Client: The target is an excisionase from Lachnospiraceae: MGEKREELKLPWWKQYTFSVEEAAQYFRIGENKIRQMIAQTPYANWILRNGNRVQIKRILFEQFIDSLEAV

The starting antibody Fv is: VH: EVQLVESGGGLVQPGGSLRLSCAASGFLVFFRPVHWVRQAPGKGLEWVASIRTLFDKIYYADSVKGRFTISADTSKNTAYLQMNSLRAEDTAVYYCARFSRKRKRRVKNYYWGQGTLVTVSS VL: DIQMTQSPSSLSASVGDRVTITCRASQSIYNNLAWYQQKPGKAPKLLIYSASYLQSGVPSRFSGSRSGTDFTLTISSLQPEDFATYYCQQLYSTPLTFGQGTKVEIK

Predicted structure:
Amino acid sequence: MGEKREELKLPWWKQYTFSVEEAAQYFRIGENKIRQMIAQTPYANWILRNGNRVQIKRILFEQFIDSLEAV
Amino acid sequence: EVQLVESGGGLVQPGGSLRLSCAASGFLVFFRPVHWVRQAPGKGLEWVASIRTLFDKIYYADSVKGRFTISADTSKNTAYLQMNSLRAEDTAVYYCARFSRKRKRRVKNYYWGQGTLVTVSS
Amino acid sequence: DIQMTQSPSSLSASVGDRVTITCRASQSIYNNLAWYQQKPGKAPKLLIYSASYLQSGVPSRFSGSRSGTDFTLTISSLQPEDFATYYCQQLYSTPLTFGQGTKVEIK
């Protein structure tokens, strides 16, 4: 690294967005299941498309998960 | 606008089979549980089966286990109840329904279809 | 399995009467109870969810309460349109059992 940037130092679980792998770890939902959820609702507000990568907005996905019925 | 529309009811002989459909609109069956509830003529409500497609969970009442199969086709947003080895006591109006959990200050309604009549008779 | 014991099975009352219907769960279901009204030939209509919350569009004369495993639906002043059968349903765990129903008849 030539010149060091000032970096925001957050624990990964406090970051605004997750990769699918990070969301799987944080929410304890399998990666394949999260990809199925994305495929079923590709324009949901908790999905961020960043180039070729799909990211998960942590807080909005928490709200979405909280909305799901137990039974 | 949430709607549930049952179809596939009719007259069938004992030991026969019938498939009920529950076409959903206004929500995705992939994310929300779908339930089947039946009511025999002049009798009370009886829960029959539930499917939670998101979590791959399926539940049956003891009275129908081994004879009925609940399923969903997410591409058609439709749940199904395959009823085999039908008996006279299976005669009922069959409803599909969606029950929602309470959210503070914003409660989603419980939704019921209109029902479809299944008559099992010689 | 959780049994829901609903009482009475039927009652007759006059317009203006206070009507009380009770459901008892065989084990704790917390507040996971709904009350329905059903008229002949129609699907059940939700009145009360989560034991005590009034569904939108339901008249305020309907109320629900909980004491432990005992749940109560109250109609504070019975109206002619309240002739129907009422059911409780537990939504805590499968099987999602209903009470046996209470038929309310207007004198």

Consultant: Every structure here is a computed model, and every effect on binding is predicted from those models rather than measured.

Client: Numbering each chain sequentially, what happens on changing heavy tyrosine 110 to histidine?

Consultant: The mutant comes out ahead in the prediction and becomes the incumbent. Neither residue at this CDR-H3 position keeps contact with the target, so the effect is probably indirect. Heavy Arg101 now meets target Val71, and heavy Lys102 hydrogen-bonds to the backbone of target Asp66. In exchange, heavy Arg32 loses its hydrogen bond to target Ser67 and its salt bridge to target Glu69, which heavy Pro33 also stops touching.

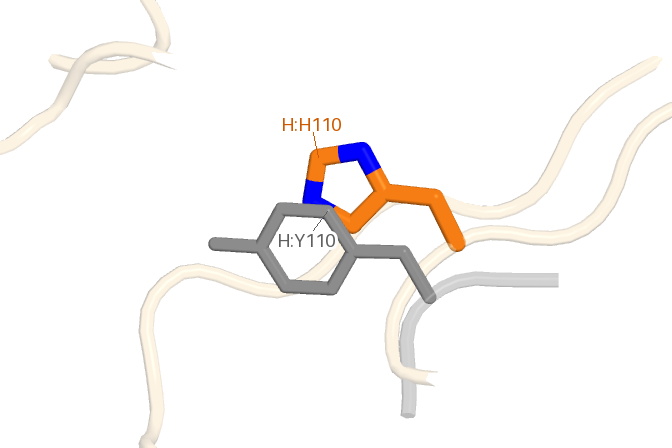
Heavy tyrosine 110 to histidine, old side chain in gray and new in orange, with no target residue (blue in other close-ups) near enough to draw. Here and below, any dashes link polar atoms that lie close in one sampled model; some don't hold up in repeat predictions, and the text doesn't count them.

Client: What about heavy leucine 54 to glycine?

Consultant: Predicted binding is sharply reduced. In CDR-H2, the leucine rests against target Lys33 and Met37 while its backbone hydrogen-bonds to that lysine. With glycine, no reliable bound arrangement emerges. Removing the side chain probably uncovers a nonpolar patch and may loosen the loop.

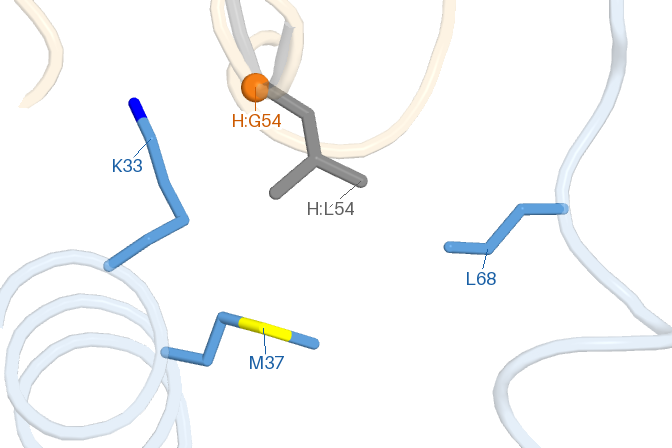
Heavy leucine 54 to glycine, overlaid on the incumbent's pose beside target Lys33, Met37 and Leu68.

Client: And heavy leucine 54 to asparagine?

Consultant: It also falls far behind in the prediction, with no dependable placement on the target, so leucine stays. Asparagine is close to leucine in size, which suggests that filling the space is not enough. A polar amide is a poor partner for target Met37 and the hydrocarbon stem of target Lys33.

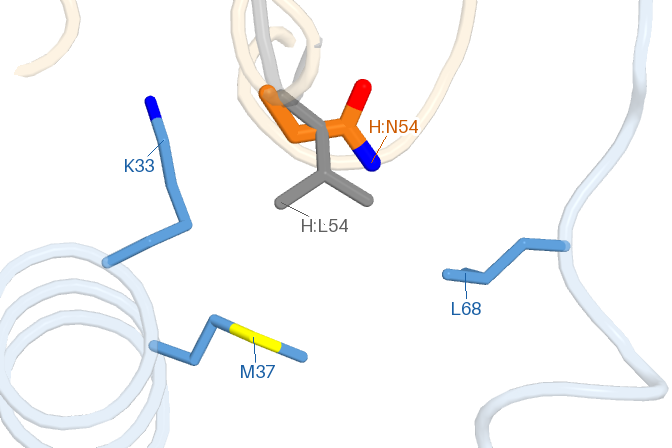
Heavy leucine 54 to asparagine, overlaid on the incumbent's pose beside target Lys33, Met37 and Leu68.

Client: How does heavy phenylalanine 30 to leucine fare together with heavy serine 100 to aspartate?

Consultant: The pair underperforms badly in silico and is dropped. In the incumbent, heavy Phe30 of CDR-H1 lies across target Gln36, Met37 and Gln40 on a helix, and heavy Ser100 of CDR-H3 hydrogen-bonds to target Glu69. The mutant has no trustworthy pose. Leucine may cover less of the helix, and aspartate may repel the glutamate, but the two effects cannot be separated.

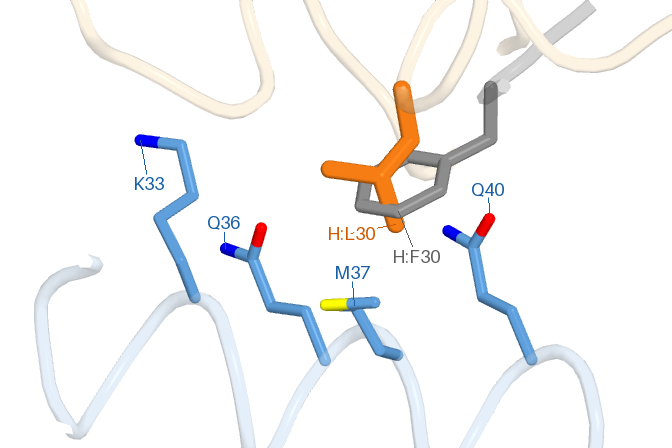
Heavy phenylalanine 30 to leucine, with target Lys33, Gln36, Met37 and Gln40.

Client: What does heavy lysine 102 to threonine do?

Consultant: Predicted binding is essentially unchanged, and the incumbent keeps its lysine. That CDR-H3 residue hydrogen-bonds to the backbone of target Asp66 and leans on target Glu69, whereas threonine makes no lasting contact. Those interactions seem to add little, perhaps because water competes well for such polar groups.

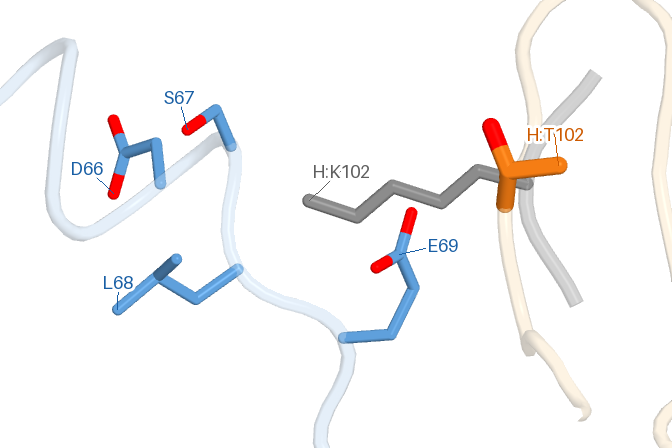
Heavy lysine 102 to threonine, with target Asp66, Ser67, Leu68 and Glu69.

Client: Suppose heavy phenylalanine 31 to valine is combined with heavy arginine 32 to asparagine?

Consultant: That mutant comes out far behind in the prediction and is not kept. Heavy Phe31 reaches from CDR-H1 to target Met37, Gln40, Thr41, Phe64 and Leu68, while heavy Arg32 only grazes target Ser67, Leu68 and Glu69. After both mutations, the antibody cannot be placed with confidence. Valine is plausibly too short to span the ring's largely nonpolar site, though losing the arginine could contribute.

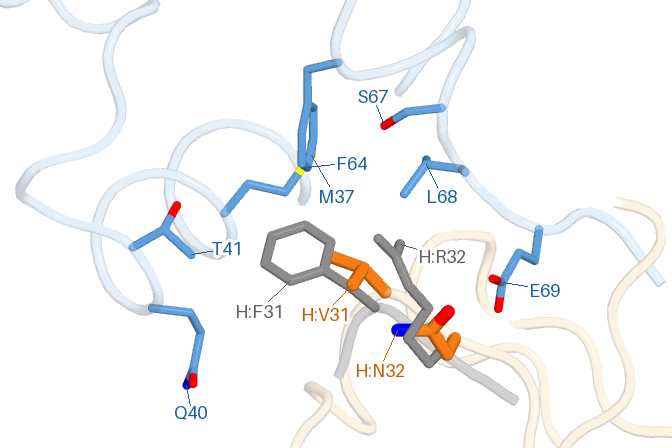
Heavy phenylalanine 31 to valine and heavy arginine 32 to asparagine, with target Met37, Gln40, Thr41, Phe64, Ser67, Leu68 and Glu69.

Client: And heavy phenylalanine 31 to tryptophan, alone?

Consultant: Predicted binding is greatly reduced, so phenylalanine remains. Its fit among target Met37, Phe64, Leu68 and their neighbours gives way to an uncertain pose. Tryptophan is also aromatic, so the likely problem is shape: its fused rings may be too wide for the site.

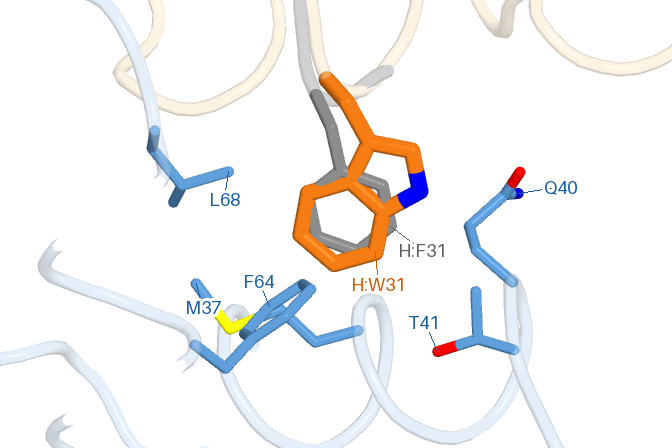
Heavy phenylalanine 31 to tryptophan, with target Met37, Gln40, Thr41, Phe64 and Leu68.

Client: What comes of heavy aspartate 56 to tryptophan?

Consultant: It underperforms by a wide margin in silico and is set aside. The aspartate in CDR-H2 forms a salt bridge with target Lys33, and the mutant yields no convincing complex. Tryptophan both removes the complementary charge and adds considerable bulk, and either could be responsible.

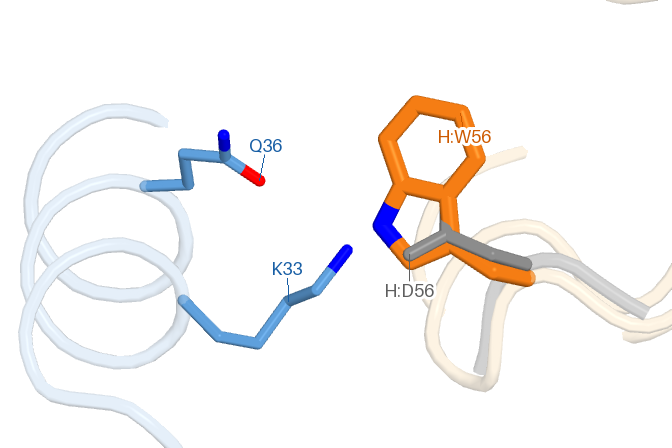
Heavy aspartate 56 to tryptophan, overlaid on the incumbent's pose beside target Lys33 and Gln36.

Client: How about heavy proline 33 to leucine?

Consultant: This one comes out behind in the prediction, and proline stays. Both residues touch target Val71 from CDR-H1, but CDR-H2 contacts change. Heavy Arg52 loses its packing and hydrogen bond with target Ala70, and heavy Leu54 loses its backbone hydrogen bond to target Lys33. A new contact between heavy Phe55 and target Ile29 apparently does not compensate. The compact, rigid proline may help keep the neighbouring loop seated.

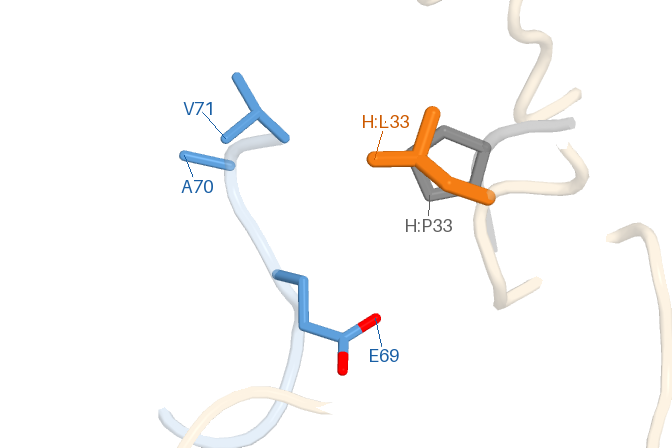
Heavy proline 33 to leucine, with target Glu69, Ala70 and Val71.

Client: What is the effect of heavy phenylalanine 99 to valine?

Consultant: Predicted binding is reduced, so the incumbent stands. This CDR-H3 ring only brushes target Glu69 and Val71, and valine has no persistent contact. Heavy Arg32 regains its hydrogen bond to the backbone of target Ser67, but heavy Arg52 loses its bond to target Ala70, and heavy Arg101 leaves target Val71. The ring may therefore support the residues that hold the target's tail.

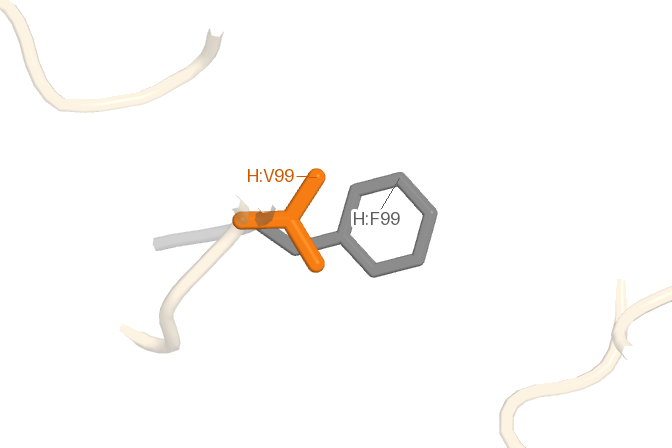
Heavy phenylalanine 99 to valine, with no target residue near enough to draw.

Client: And heavy leucine 28 to threonine?

Consultant: The mutant underperforms in silico and is not carried forward. Leucine in CDR-H1 lies against target Gln40, which the shorter, more polar threonine hardly reaches. That lost packing seems to outweigh a new hydrogen bond from the backbone of heavy Arg101 to target Glu69.

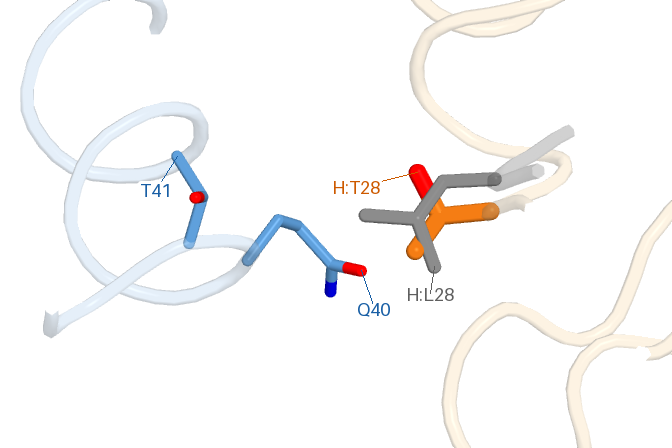
Heavy leucine 28 to threonine, with target Gln40 and Thr41.

Client: What happens with heavy phenylalanine 30 to asparagine?

Consultant: Predicted binding drops steeply, and phenylalanine is retained. The ring covers target Gln36, Met37 and Gln40, whereas the asparagine mutant finds no reliable pose. Because this mutation comes alone, it points to the position itself: a small amide probably cannot replace a broad nonpolar face against the helix.

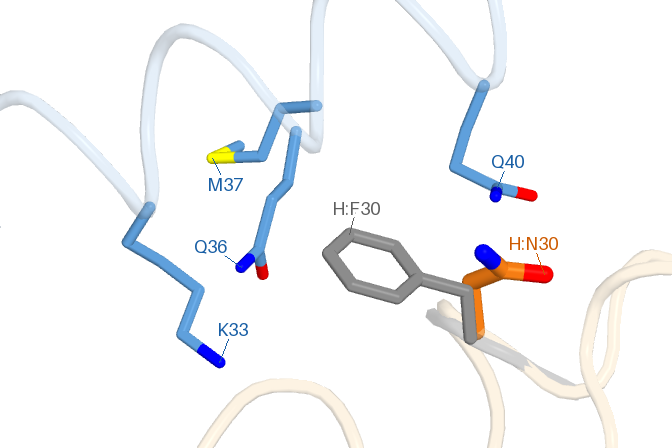
Heavy phenylalanine 30 to asparagine, overlaid on the incumbent's pose beside target Lys33, Gln36, Met37 and Gln40.

Client: What about heavy phenylalanine 30 to histidine with heavy leucine 54 to methionine?

Consultant: Together they land far behind in the prediction, and neither is adopted. Both original residues press on target Met37, and the mutant's placement is too uncertain to assign contacts. Histidine is more polar than phenylalanine and methionine more flexible than leucine, so their shared patch may suffer, but neither mutation can be blamed individually.

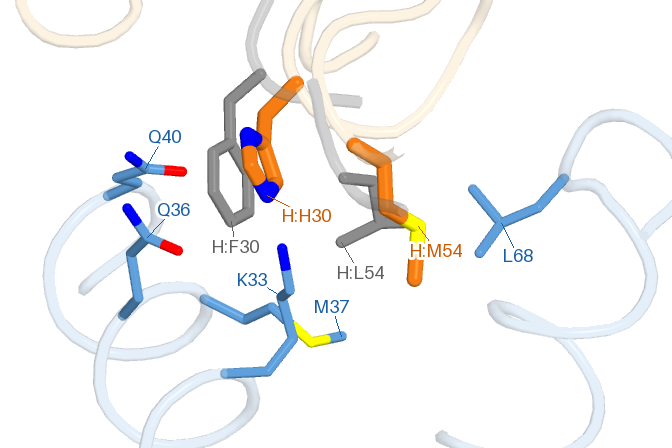
Heavy phenylalanine 30 to histidine and heavy leucine 54 to methionine, with target Lys33, Gln36, Met37, Gln40 and Leu68.

Client: How does heavy lysine 102 to histidine compare?

Consultant: It comes out about level in the prediction, leaving the incumbent in place. Histidine touches target Ser67 instead of target Asp66 and Glu69. Heavy Arg32 gains a hydrogen bond to that serine's backbone, while heavy Ser100 loses its bond to target Glu69 and heavy Arg101 its contact with target Val71. As with threonine, the position appears tolerant.

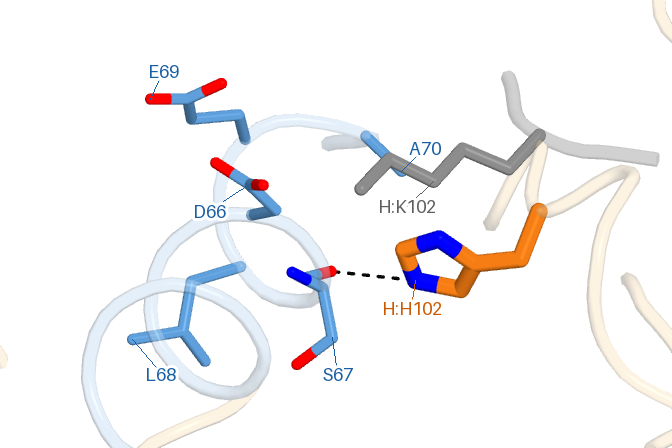
Heavy lysine 102 to histidine, with target Asp66, Ser67, Leu68, Glu69 and Ala70.

Client: And heavy phenylalanine 31 to tyrosine with light threonine 94 to tyrosine?

Consultant: The pair outperforms the incumbent in silico, and both mutations are carried forward. Heavy Tyr31 keeps the ring's packing with target Met37, Thr41, Phe64 and Leu68, though not Gln40, and adds hydrogen bonds to target Thr41 and the backbone of target Met37. In CDR-L3, where threonine had no stable contact, light Tyr94 meets target Val71 and hydrogen-bonds to the backbone of target Ala70. Each tyrosine offers a ring for packing and a hydroxyl for bonding, so either or both could explain the gain.

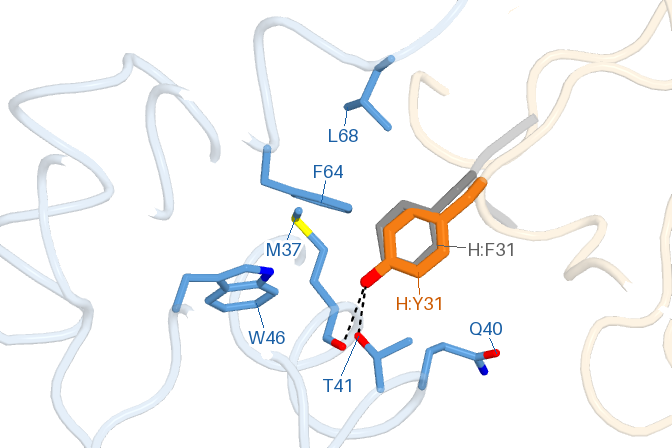
Heavy phenylalanine 31 to tyrosine, with target Met37, Gln40, Thr41, Trp46, Phe64 and Leu68.

Client: What does heavy leucine 54 to phenylalanine do?

Consultant: Predicted binding is improved, making this mutant the incumbent. Leucine by now touches target Lys33, Met37 and Leu68, and phenylalanine keeps those partners and the backbone hydrogen bond to the lysine. Next door, heavy Phe55 gains contact with target Leu68. The larger, rigid ring probably covers this nonpolar surface more fully.

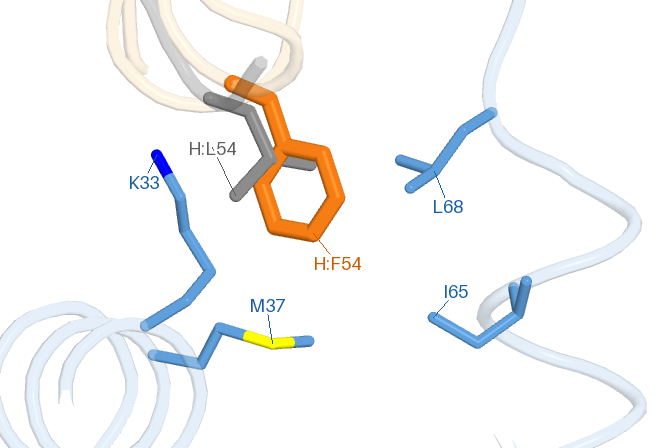
Heavy leucine 54 to phenylalanine, with target Lys33, Met37, Ile65 and Leu68.

Client: Which design is best overall?

Consultant: The one with heavy Tyr31, Phe54 and His110 and light Tyr94. It comes out far ahead of the start in the prediction, with moderate confidence in its modelled interface. Its sequence is: VH: EVQLVESGGGLVQPGGSLRLSCAASGFLVFYRPVHWVRQAPGKGLEWVASIRTFFDKIYYADSVKGRFTISADTSKNTAYLQMNSLRAEDTAVYYCARFSRKRKRRVKNHYWGQGTLVTVSS VL: DIQMTQSPSSLSASVGDRVTITCRASQSIYNNLAWYQQKPGKAPKLLIYSASYLQSGVPSRFSGSRSGTDFTLTISSLQPEDFATYYCQQLYSYPLTFGQGTKVEIK

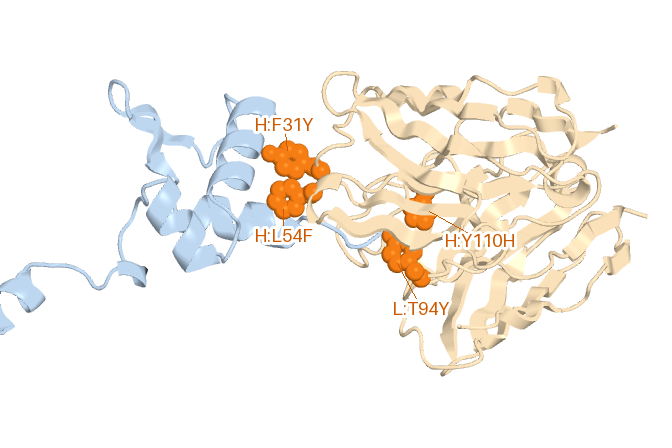
The whole final complex, target in pale blue and antibody in pale orange, with side chains that differ from the start as orange spheres.

Client: So what does this target want from a binder?

Consultant: The predictions favor aromatic rings on the helical surface around target Met37: phenylalanine at heavy 30 and 54, and tyrosine at heavy 31, with the acidic heavy Asp56 beside target Lys33. Leucine is preferred to threonine at heavy 28. The target's tail, Glu69 to Val71, takes hydrogen bonds from heavy Arg52, Ser100 and Arg101 and light Tyr94, and packing from residues including heavy Pro33 and light Leu96. The new tyrosines are supported only as a pair.

Heavy Phe99 and His110 seem to help indirectly, while heavy 102 accepts lysine, threonine or histidine. The predictions disfavor asparagine at heavy 30 or 54, glycine at heavy 54, and the added bulk of tryptophan at heavy 31 or 56 or of leucine at heavy 33.